# Fitting a minibinder to a Veillonella MmcQ/YjbR protein

How can a small helical protein grip a surface where aromatic rings lie among charged side chains and exposed loop backbone? Covering the rings is generally favorable, but polar groups that lose their water need new partners. This site on the MmcQ/YjbR family DNA-binding protein from Veillonella poses that problem to a 68-residue minibinder.

Target sequence: MTREDVEMYIYKQFDDTTTNTPWTQFPHYKVFRHQDNRKWFALVMNITTDKLGSTKIKPIDVLNIKCDPTMIGSFRKEPGIYAAYHMDKSNWLTISLDGSVPTERIKMLLDMSHRLTK

Starting binder: MDLARMSRDELRRLMRRVVRRLRERGLSAAAEADVQRALDADSDDKASYIFVFRQLRESGILRRALRQ

The two are predicted to dock like this:
Amino acid sequence: MTREDVEMYIYKQFDDTTTNTPWTQFPHYKVFRHQDNRKWFALVMNITTDKLGSTKIKPIDVLNIKCDPTMIGSFRKEPGIYAAYHMDKSNWLTISLDGSVPTERIKMLLDMSHRLTK
Amino acid sequence: MDLARMSRDELRRLMRRVVRRLRERGLSAAAEADVQRALDADSDDKASYIFVFRQLRESGILRRALRQ
């Protein structure tokens, strides 16, 4: 699932979504919020792989989502799923959007994040 | 400093100090705008404040802004 696929899924699946690009320094970082409570449930970013612990420095698109704290450790063991970049690591995850994470896993994680932030 | 344990009000106070210092020292107009935008949004969610703080720390701007 690419970044474009994720954004399309969010718009189709969650009709109460608002979005903005809140950082002048990072015009391609996009936040997805519930319209009613304005809580973040997803964030897409273009970063580099060293931010995820790689020794390589390559461009990569990522998705941040909120996660049940009891499941953080399990999901972080999966290829392409990492400790949250710039978010609270106890209840957020960072997901690489380079194809290493199955589409159905990404959809499930997005649905969970949307549910946890209602 | 453990941002996740800070209350929303504590995080907002910290961000107000950061934006003041960025303005006084002229370190980055873009960073100043980004902090001010987070404050103006007045989110009930701590996520925006934690994100901005960690971004400033990673870039080195935070250390320069708060230096004596």

Every structure and effect on binding described here is computed rather than measured. Each candidate is made from, and compared with, the incumbent, the best design so far. Target residues are marked as such, and all others belong to the binder.

## Ala41→Tyr/Phe51→Tyr

Problem. In helix 2, the Ala41 backbone hydrogen-bonds to target Arg38. In helix 3, Phe51 nestles among target Trp23, Tyr29, Trp40, Leu43, Met45, His86 and Met87. Is tyrosine at both positions harmful or helpful?

Solution. Harmful, the prediction says, and no reliable pose emerges. The largely nonpolar pocket may resist a hydroxyl, but either substitution could be responsible.

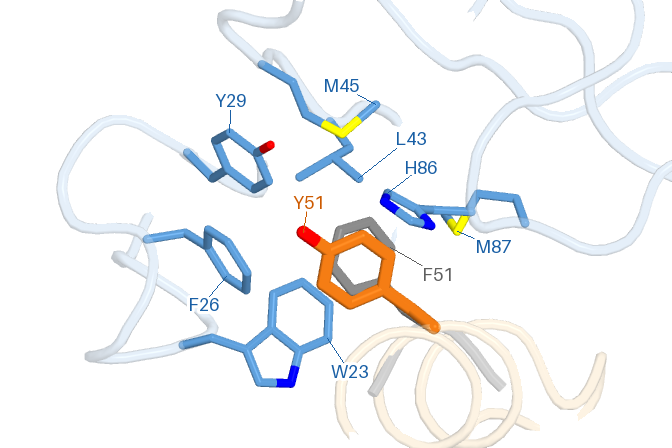
Phe51→Tyr, with the old side chain gray, the new one orange, and target residues including Trp23, Tyr29 and Leu43 blue. Dashes in these pictures mark polar contacts in a single prediction; a bond that most other predictions lack is treated as absent in the text.

## Ala47→Ser/Glu58→Gln

Problem. In helix 3, Ala47 touches target Trp40, while Glu58 forms a salt bridge with target Lys51, hydrogen-bonds to target Tyr85 and touches target His86. Do serine and glutamine make a better binder?

Solution. No, a worse one is predicted, with its placement uncertain. The lost charge is a possible cause, though the pair cannot establish that.

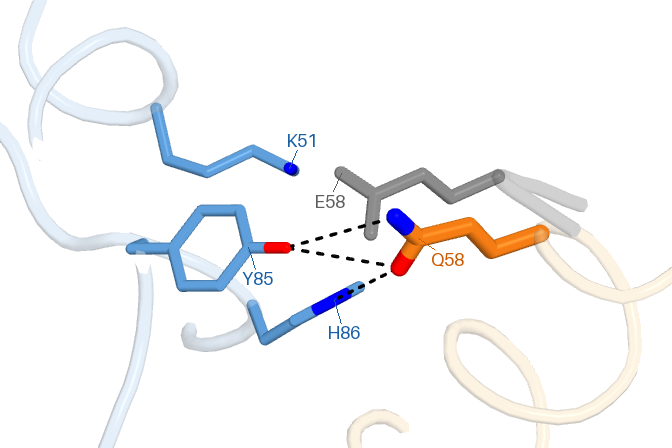
Glu58→Gln beside target Lys51, Tyr85 and His86.

## Phe51→Ser/Glu58→Tyr

Problem. Phe51 fills the aromatic pocket, and Glu58 pairs with target Lys51. Should we expect serine and tyrosine in their places to boost binding?

Solution. No, expect a decline. The model cannot dock this candidate confidently. Serine would probably leave the pocket underfilled, but its effect is not isolated.

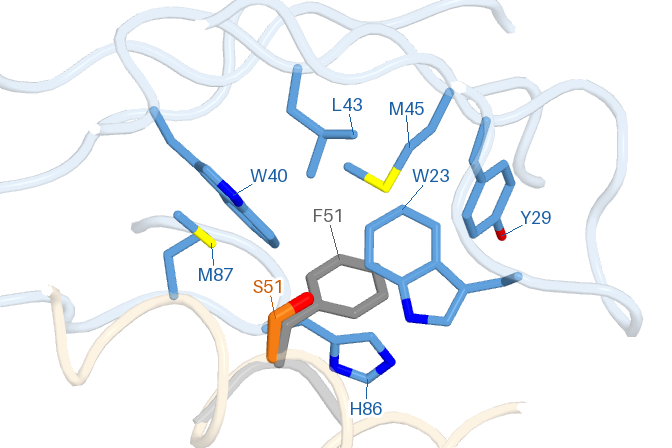
Phe51→Ser, laid onto the incumbent's pose, among target Trp23, Tyr29 and Trp40.

## Phe51→Ile

Problem. The Phe51 ring meets target Trp23, Tyr29 and Trp40. How does binding shift, if at all, with isoleucine there?

Solution. Predicted binding shifts downward, without a trustworthy pose. This lone substitution suggests that hydrophobicity is not enough, and that the pocket prefers a large, flat ring.

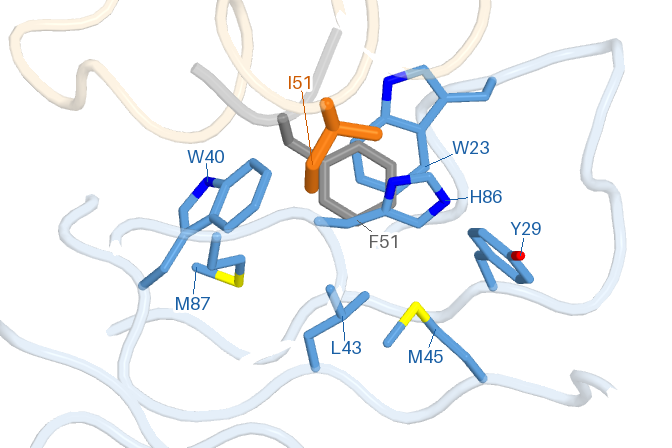
Phe51→Ile among target Trp23, Tyr29, Trp40 and Leu43.

## Ala47→Ser/Ser48→Glu/Ser59→Met

Problem. Along helix 3, Ala47 and Ser48 rest against target Trp40, and Ser59 has no lasting partner. Does this trio improve or worsen binding?

Solution. It greatly improves predicted binding and becomes the incumbent. Ser47 and Glu48 still touch target Trp40, and Glu48 adds a hydrogen bond to it and a salt bridge to target Arg33. Met59, Ala31 and Val35 now cover target Trp23, although Phe51 loses target Met45. Charge pairing and ring burial plausibly both contribute.

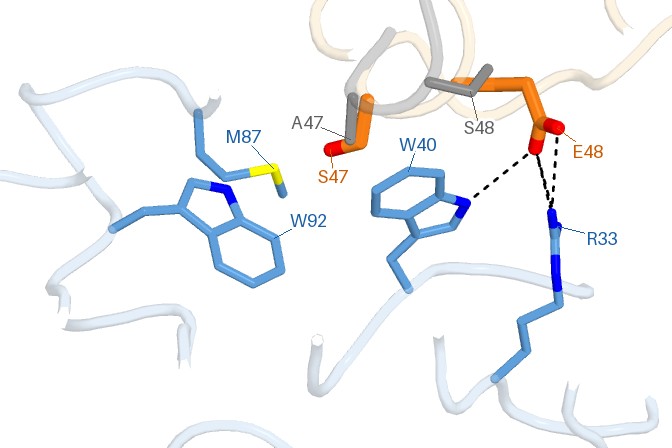
Ala47→Ser/Ser48→Glu near target Arg33, Trp40, Met87 and Trp92.

## Arg37→Tyr/Met59→Phe

Problem. Arg37 in helix 2 grazes target Thr24, and Met59 lies against target Trp23. What would you anticipate from aromatic rings at both positions?

Solution. A steep decline in predicted binding, with no dependable pose. Rigid rings may fit poorly where flexible chains can adapt.

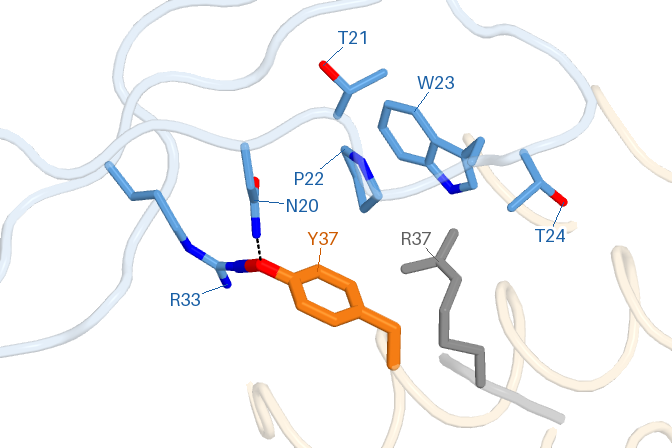
Arg37→Tyr near target Thr21, Pro22, Trp23 and Thr24.

## Ala4→Asp

Problem. Ala4, in a loop, just brushes target Asp88. Is aspartate harmful or helpful?

Solution. Harmful, by the calculation. Asp4 sits near target Asp88, so repulsion is a likely cause. Contacts also rearrange: Asp45 and Ser47 leave target Trp40, the former for target Lys66 and the latter for target Asp88 and Trp92.

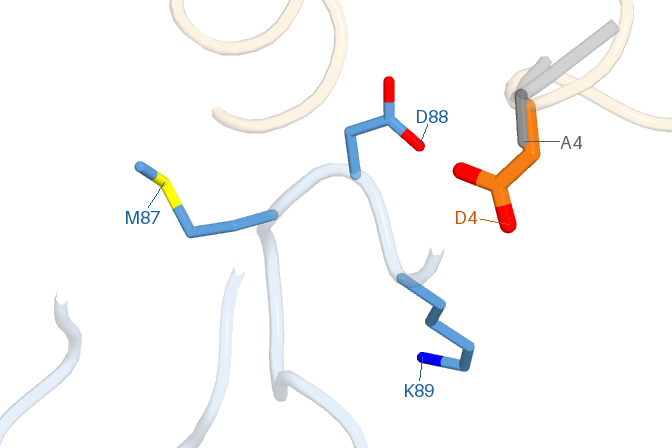
Ala4→Asp near target Asp88 and Lys89, with the old binder laid onto the new pose.

## Gln55→Ile

Problem. Gln55 in helix 3 lies against target Trp23, Phe26 and His86, hydrogen-bonding to the histidine. Does isoleucine make a better binder?

Solution. No, a far worse one is predicted, and its position is unresolved. Isoleucine cannot replace the amide's hydrogen bond, which may matter even among so many rings.

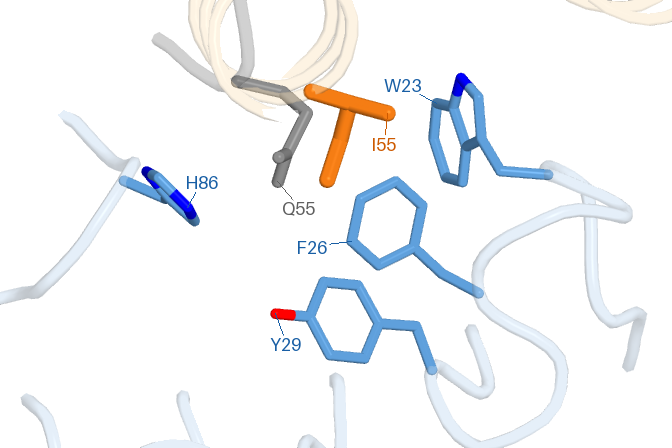
Gln55→Ile among target Trp23, Phe26, Tyr29 and His86.

## Asp45→Asn/Ser47→Ala/Gln55→Arg

Problem. Loop residue Asp45 touches target Lys39 and hydrogen-bonds to the backbone of target Trp40. Ser47 touches that tryptophan, and Gln55 bonds to target His86. Should we expect these substitutions to boost binding?

Solution. No, expect a large decline. No convincing complex forms in the model. Arginine may be too long for position 55, but the other substitutions cloud the cause.

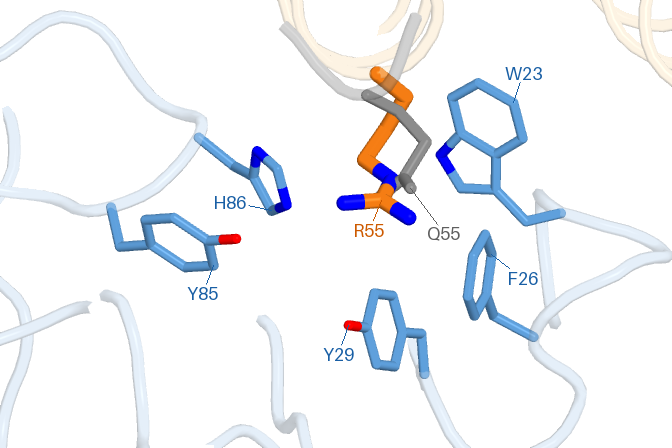
Gln55→Arg among target Trp23, Phe26, Tyr85 and His86.

## Ile50→Tyr

Problem. Ile50 in helix 3 scarcely reaches target His86. How does binding shift, if at all, with tyrosine?

Solution. Computed binding shifts upward, and Tyr50 joins the incumbent. Its ring lies along target His86, Met87 and Asp88, probably covering a loop that isoleucine is too short to use.

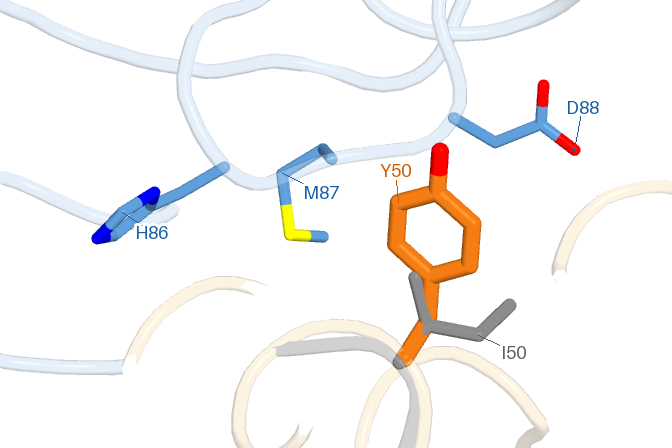
Ile50→Tyr beside target His86, Met87 and Asp88.

## Val35→Tyr/Arg37→Leu/Ser47→Met

Problem. Val35 in helix 2 contacts target Trp23, Arg37 skims target Thr21 and Thr24, and Ser47 meets target Trp40. Does this set improve or worsen binding?

Solution. It sharply worsens predicted binding, leaving no credible pose. Larger side chains at 35 and 47 might crowd the target's tryptophans.

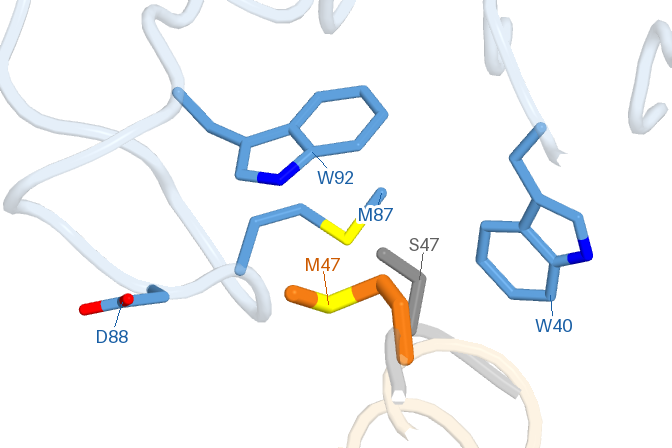
Ser47→Met near target Trp40, Met87, Asp88 and Trp92.

## Ala4→Asp/Arg54→Ala

Problem. Ala4 lightly touches target Asp88. Arg54 in helix 3 rests on target His86, near the positive charge of target Lys89. What would you anticipate from this pair?

Solution. A predicted improvement, and both substitutions enter the incumbent. Ala54 keeps the histidine contact. Asp4 remains near target Asp88 but hydrogen-bonds to the backbone of target Lys89, and Lys46 gains a salt bridge to target Asp88. Since Asp4 alone is unfavorable in an earlier incumbent, relief of repulsion at 54 is a plausible explanation, though Ala54 is not tested alone.

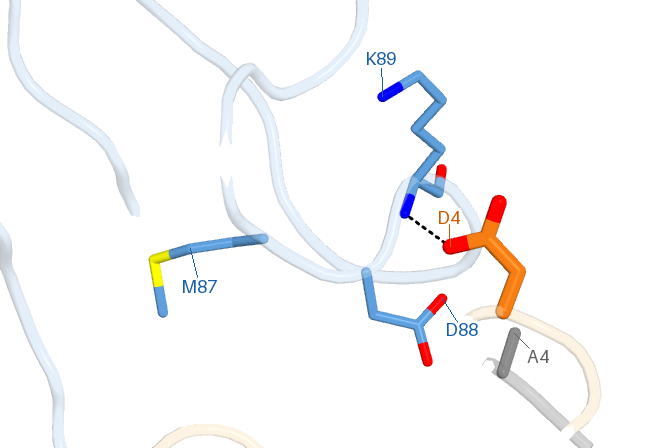
Ala4→Asp beside target Met87, Asp88 and Lys89.

## Met15→Ala/Gln55→Val

Problem. Met15 in helix 1 has no persistent target contact. Gln55 touches target Trp23 and Phe26 and hydrogen-bonds to target His86. Are alanine and valine harmful or helpful?

Solution. Very harmful, in the model. Ala15 stays out of contact. Val55 touches all those rings but makes no hydrogen bond, and Glu58 loses its packing against target Lys51. The missing bond is a likely cause, though Ala15 could affect the fold.

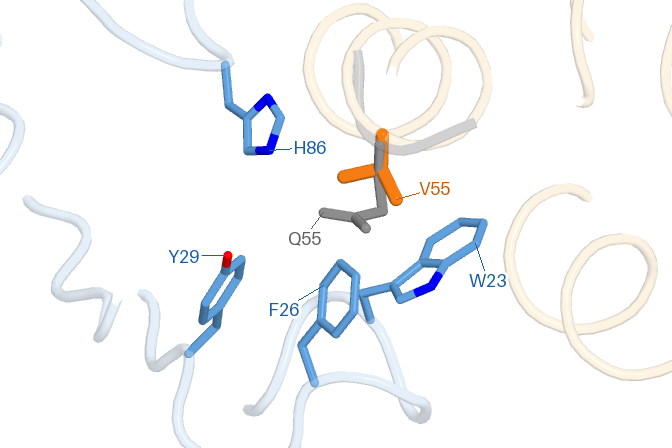
Gln55→Val among target Trp23, Phe26, Tyr29 and His86.

## Ala38→Asn/Gln55→Val

Problem. Ala38 in helix 2 lacks a regular target partner, while Gln55 bonds to target His86. Do asparagine and valine make a better binder?

Solution. No, a much worse one is predicted. Asn38 finds no partner, Val55 touches only target Trp23 and Phe26, and Glu58 again loses packing against target Lys51. A similar decline with a different companion points toward valine.

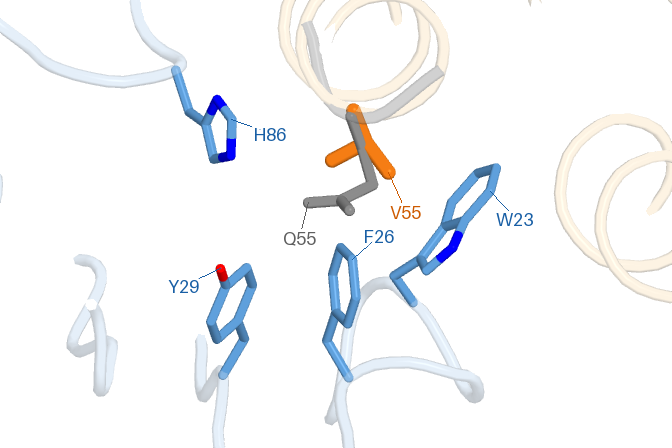
Gln55→Val with target Trp23, Phe26 and His86.

## Glu48→Gln/Gln55→Phe

Problem. Glu48 pairs with target Arg33 and hydrogen-bonds to target Trp40, as Gln55 does to target His86. Should we expect glutamine and phenylalanine to boost binding?

Solution. No, expect a steep decline. Phe55 contacts target Trp23, Phe26, Tyr29 and His86, and Gln48 still touches target Trp40, but the polar links at both positions vanish. Extra aromatic contact apparently cannot compensate.

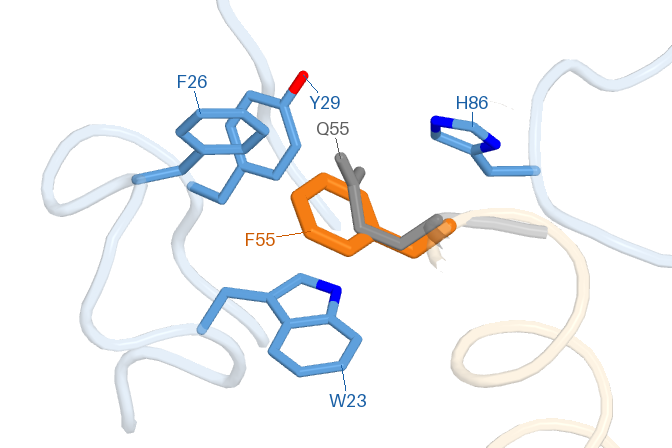
Gln55→Phe among target Trp23, Phe26, Tyr29 and His86.

## Glu58→Gln

Problem. Glu58 leans on target Lys51 and His86, forming a salt bridge with the lysine. Does glutamine improve or worsen binding?

Solution. Neither; the prediction looks neutral, and the incumbent stays. Gln58 keeps the packing without the salt bridge, so the charge seems to add little here, perhaps because water competes for it.

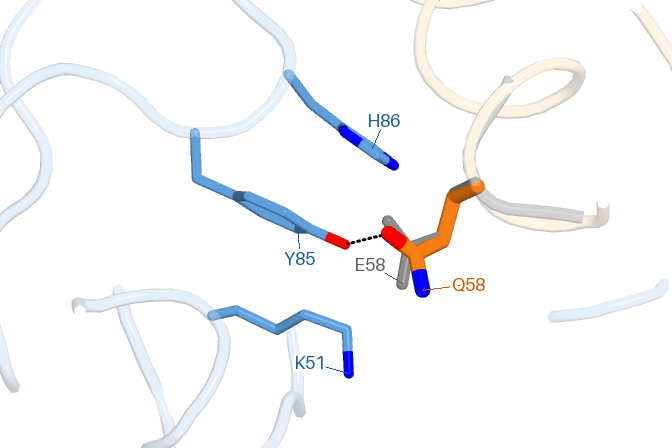
Glu58→Gln beside target Lys51, Tyr85 and His86.

## Arg17→Glu/Gln55→Val

Problem. Arg17 in helix 1 makes no sustained target contact, and Gln55 bonds to target His86. How does binding shift, if at all, with glutamate and valine?

Solution. Modelled binding shifts downward. Val55 touches target Trp23, Phe26 and His86 without the hydrogen bond, again the likely cost. Asp4 and Lys46 also lose their polar links, while Met59 gains target Phe26. The contacts do not clearly explain why this decline is milder than with the earlier valine candidates.

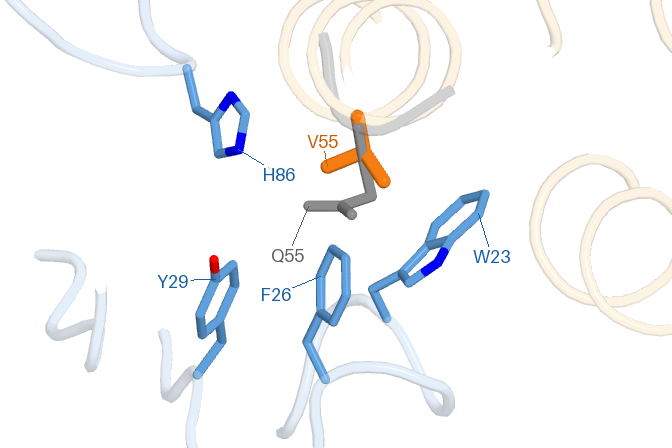
Gln55→Val near target Trp23, Phe26 and His86.

## Ala30→Val/Gln55→Val/Glu58→Gln

Problem. Ala30 in helix 2 touches target Gln25, Gln55 bonds to target His86, and Glu58 pairs with target Lys51. What would you anticipate from substituting all three?

Solution. A large predicted decline. Val30 keeps its contact, and Val55 touches target Trp23 and Phe26. Gln58 leaves the lysine and hydrogen-bonds to target Tyr29 and His86, which seemingly cannot replace the bond from position 55.

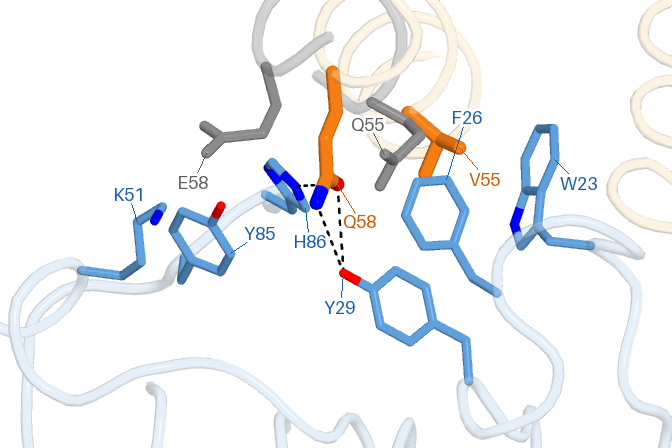
Gln55→Val/Glu58→Gln among target Phe26, Tyr29, Lys51 and His86.

## Val35→Ala/Lys46→Arg/Glu58→Gln

Problem. Val35 contacts target Trp23. In helix 3, Lys46 pairs with target Asp88 and Glu58 with target Lys51. Is this combination harmful or helpful?

Solution. Very harmful, according to the prediction. Arg46 keeps its salt bridge, and Gln58 now hydrogen-bonds to target Tyr85 and His86. Ala35 and Ala31 both lose hold of target Trp23. Because Gln58 alone looks neutral, uncovering the tryptophan is a reasonable suspect, though Arg46 may contribute.

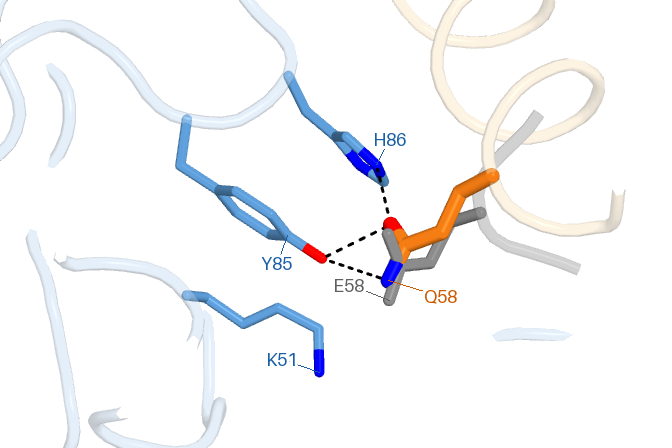
Glu58→Gln with target Lys51, Tyr85 and His86.

## The resulting design

The best design is the incumbent carrying Ala4→Asp/Ala47→Ser/Ser48→Glu/Ile50→Tyr/Arg54→Ala/Ser59→Met. It is predicted to bind far better than the starting binder, and its interface is modelled with confidence.

Final sequence: MDLDRMSRDELRRLMRRVVRRLRERGLSAAAEADVQRALDADSDDKSEYYFVFAQLREMGILRRALRQ

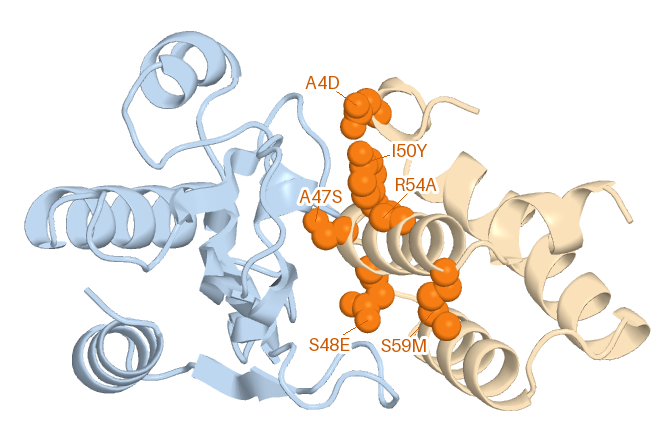
The final complex, with the target pale blue, the binder pale orange, and side chains that differ from the start as orange spheres.

## What this target wants

The predictions favor an interface carried by helix 3, with phenylalanine at 51 in the aromatic pocket and glutamine at 55 hydrogen-bonding to target His86. Tyrosine at 50 extends coverage along the target loop from His86 to Asp88. Glutamate at 48, facing target Arg33 and Trp40, is favored as part of a set with a small serine at 47 and a flexible methionine at 59. From helix 2, Ala31 and Val35 help Met59 cover target Trp23, while Asp34 and loop residue Asp45 hydrogen-bond to the target backbone.

A small, neutral residue at 54 is favored together with Asp4, though that acid near target Asp88 is disfavored when tried alone. Position 58 accepts glutamate or glutamine in the final design. The predictions argue most consistently against replacing Phe51 or Gln55. More tentatively, since the evidence comes from combined substitutions, they discourage resizing Val35, removing the charge at 48, or adding bulk at 47 and 59.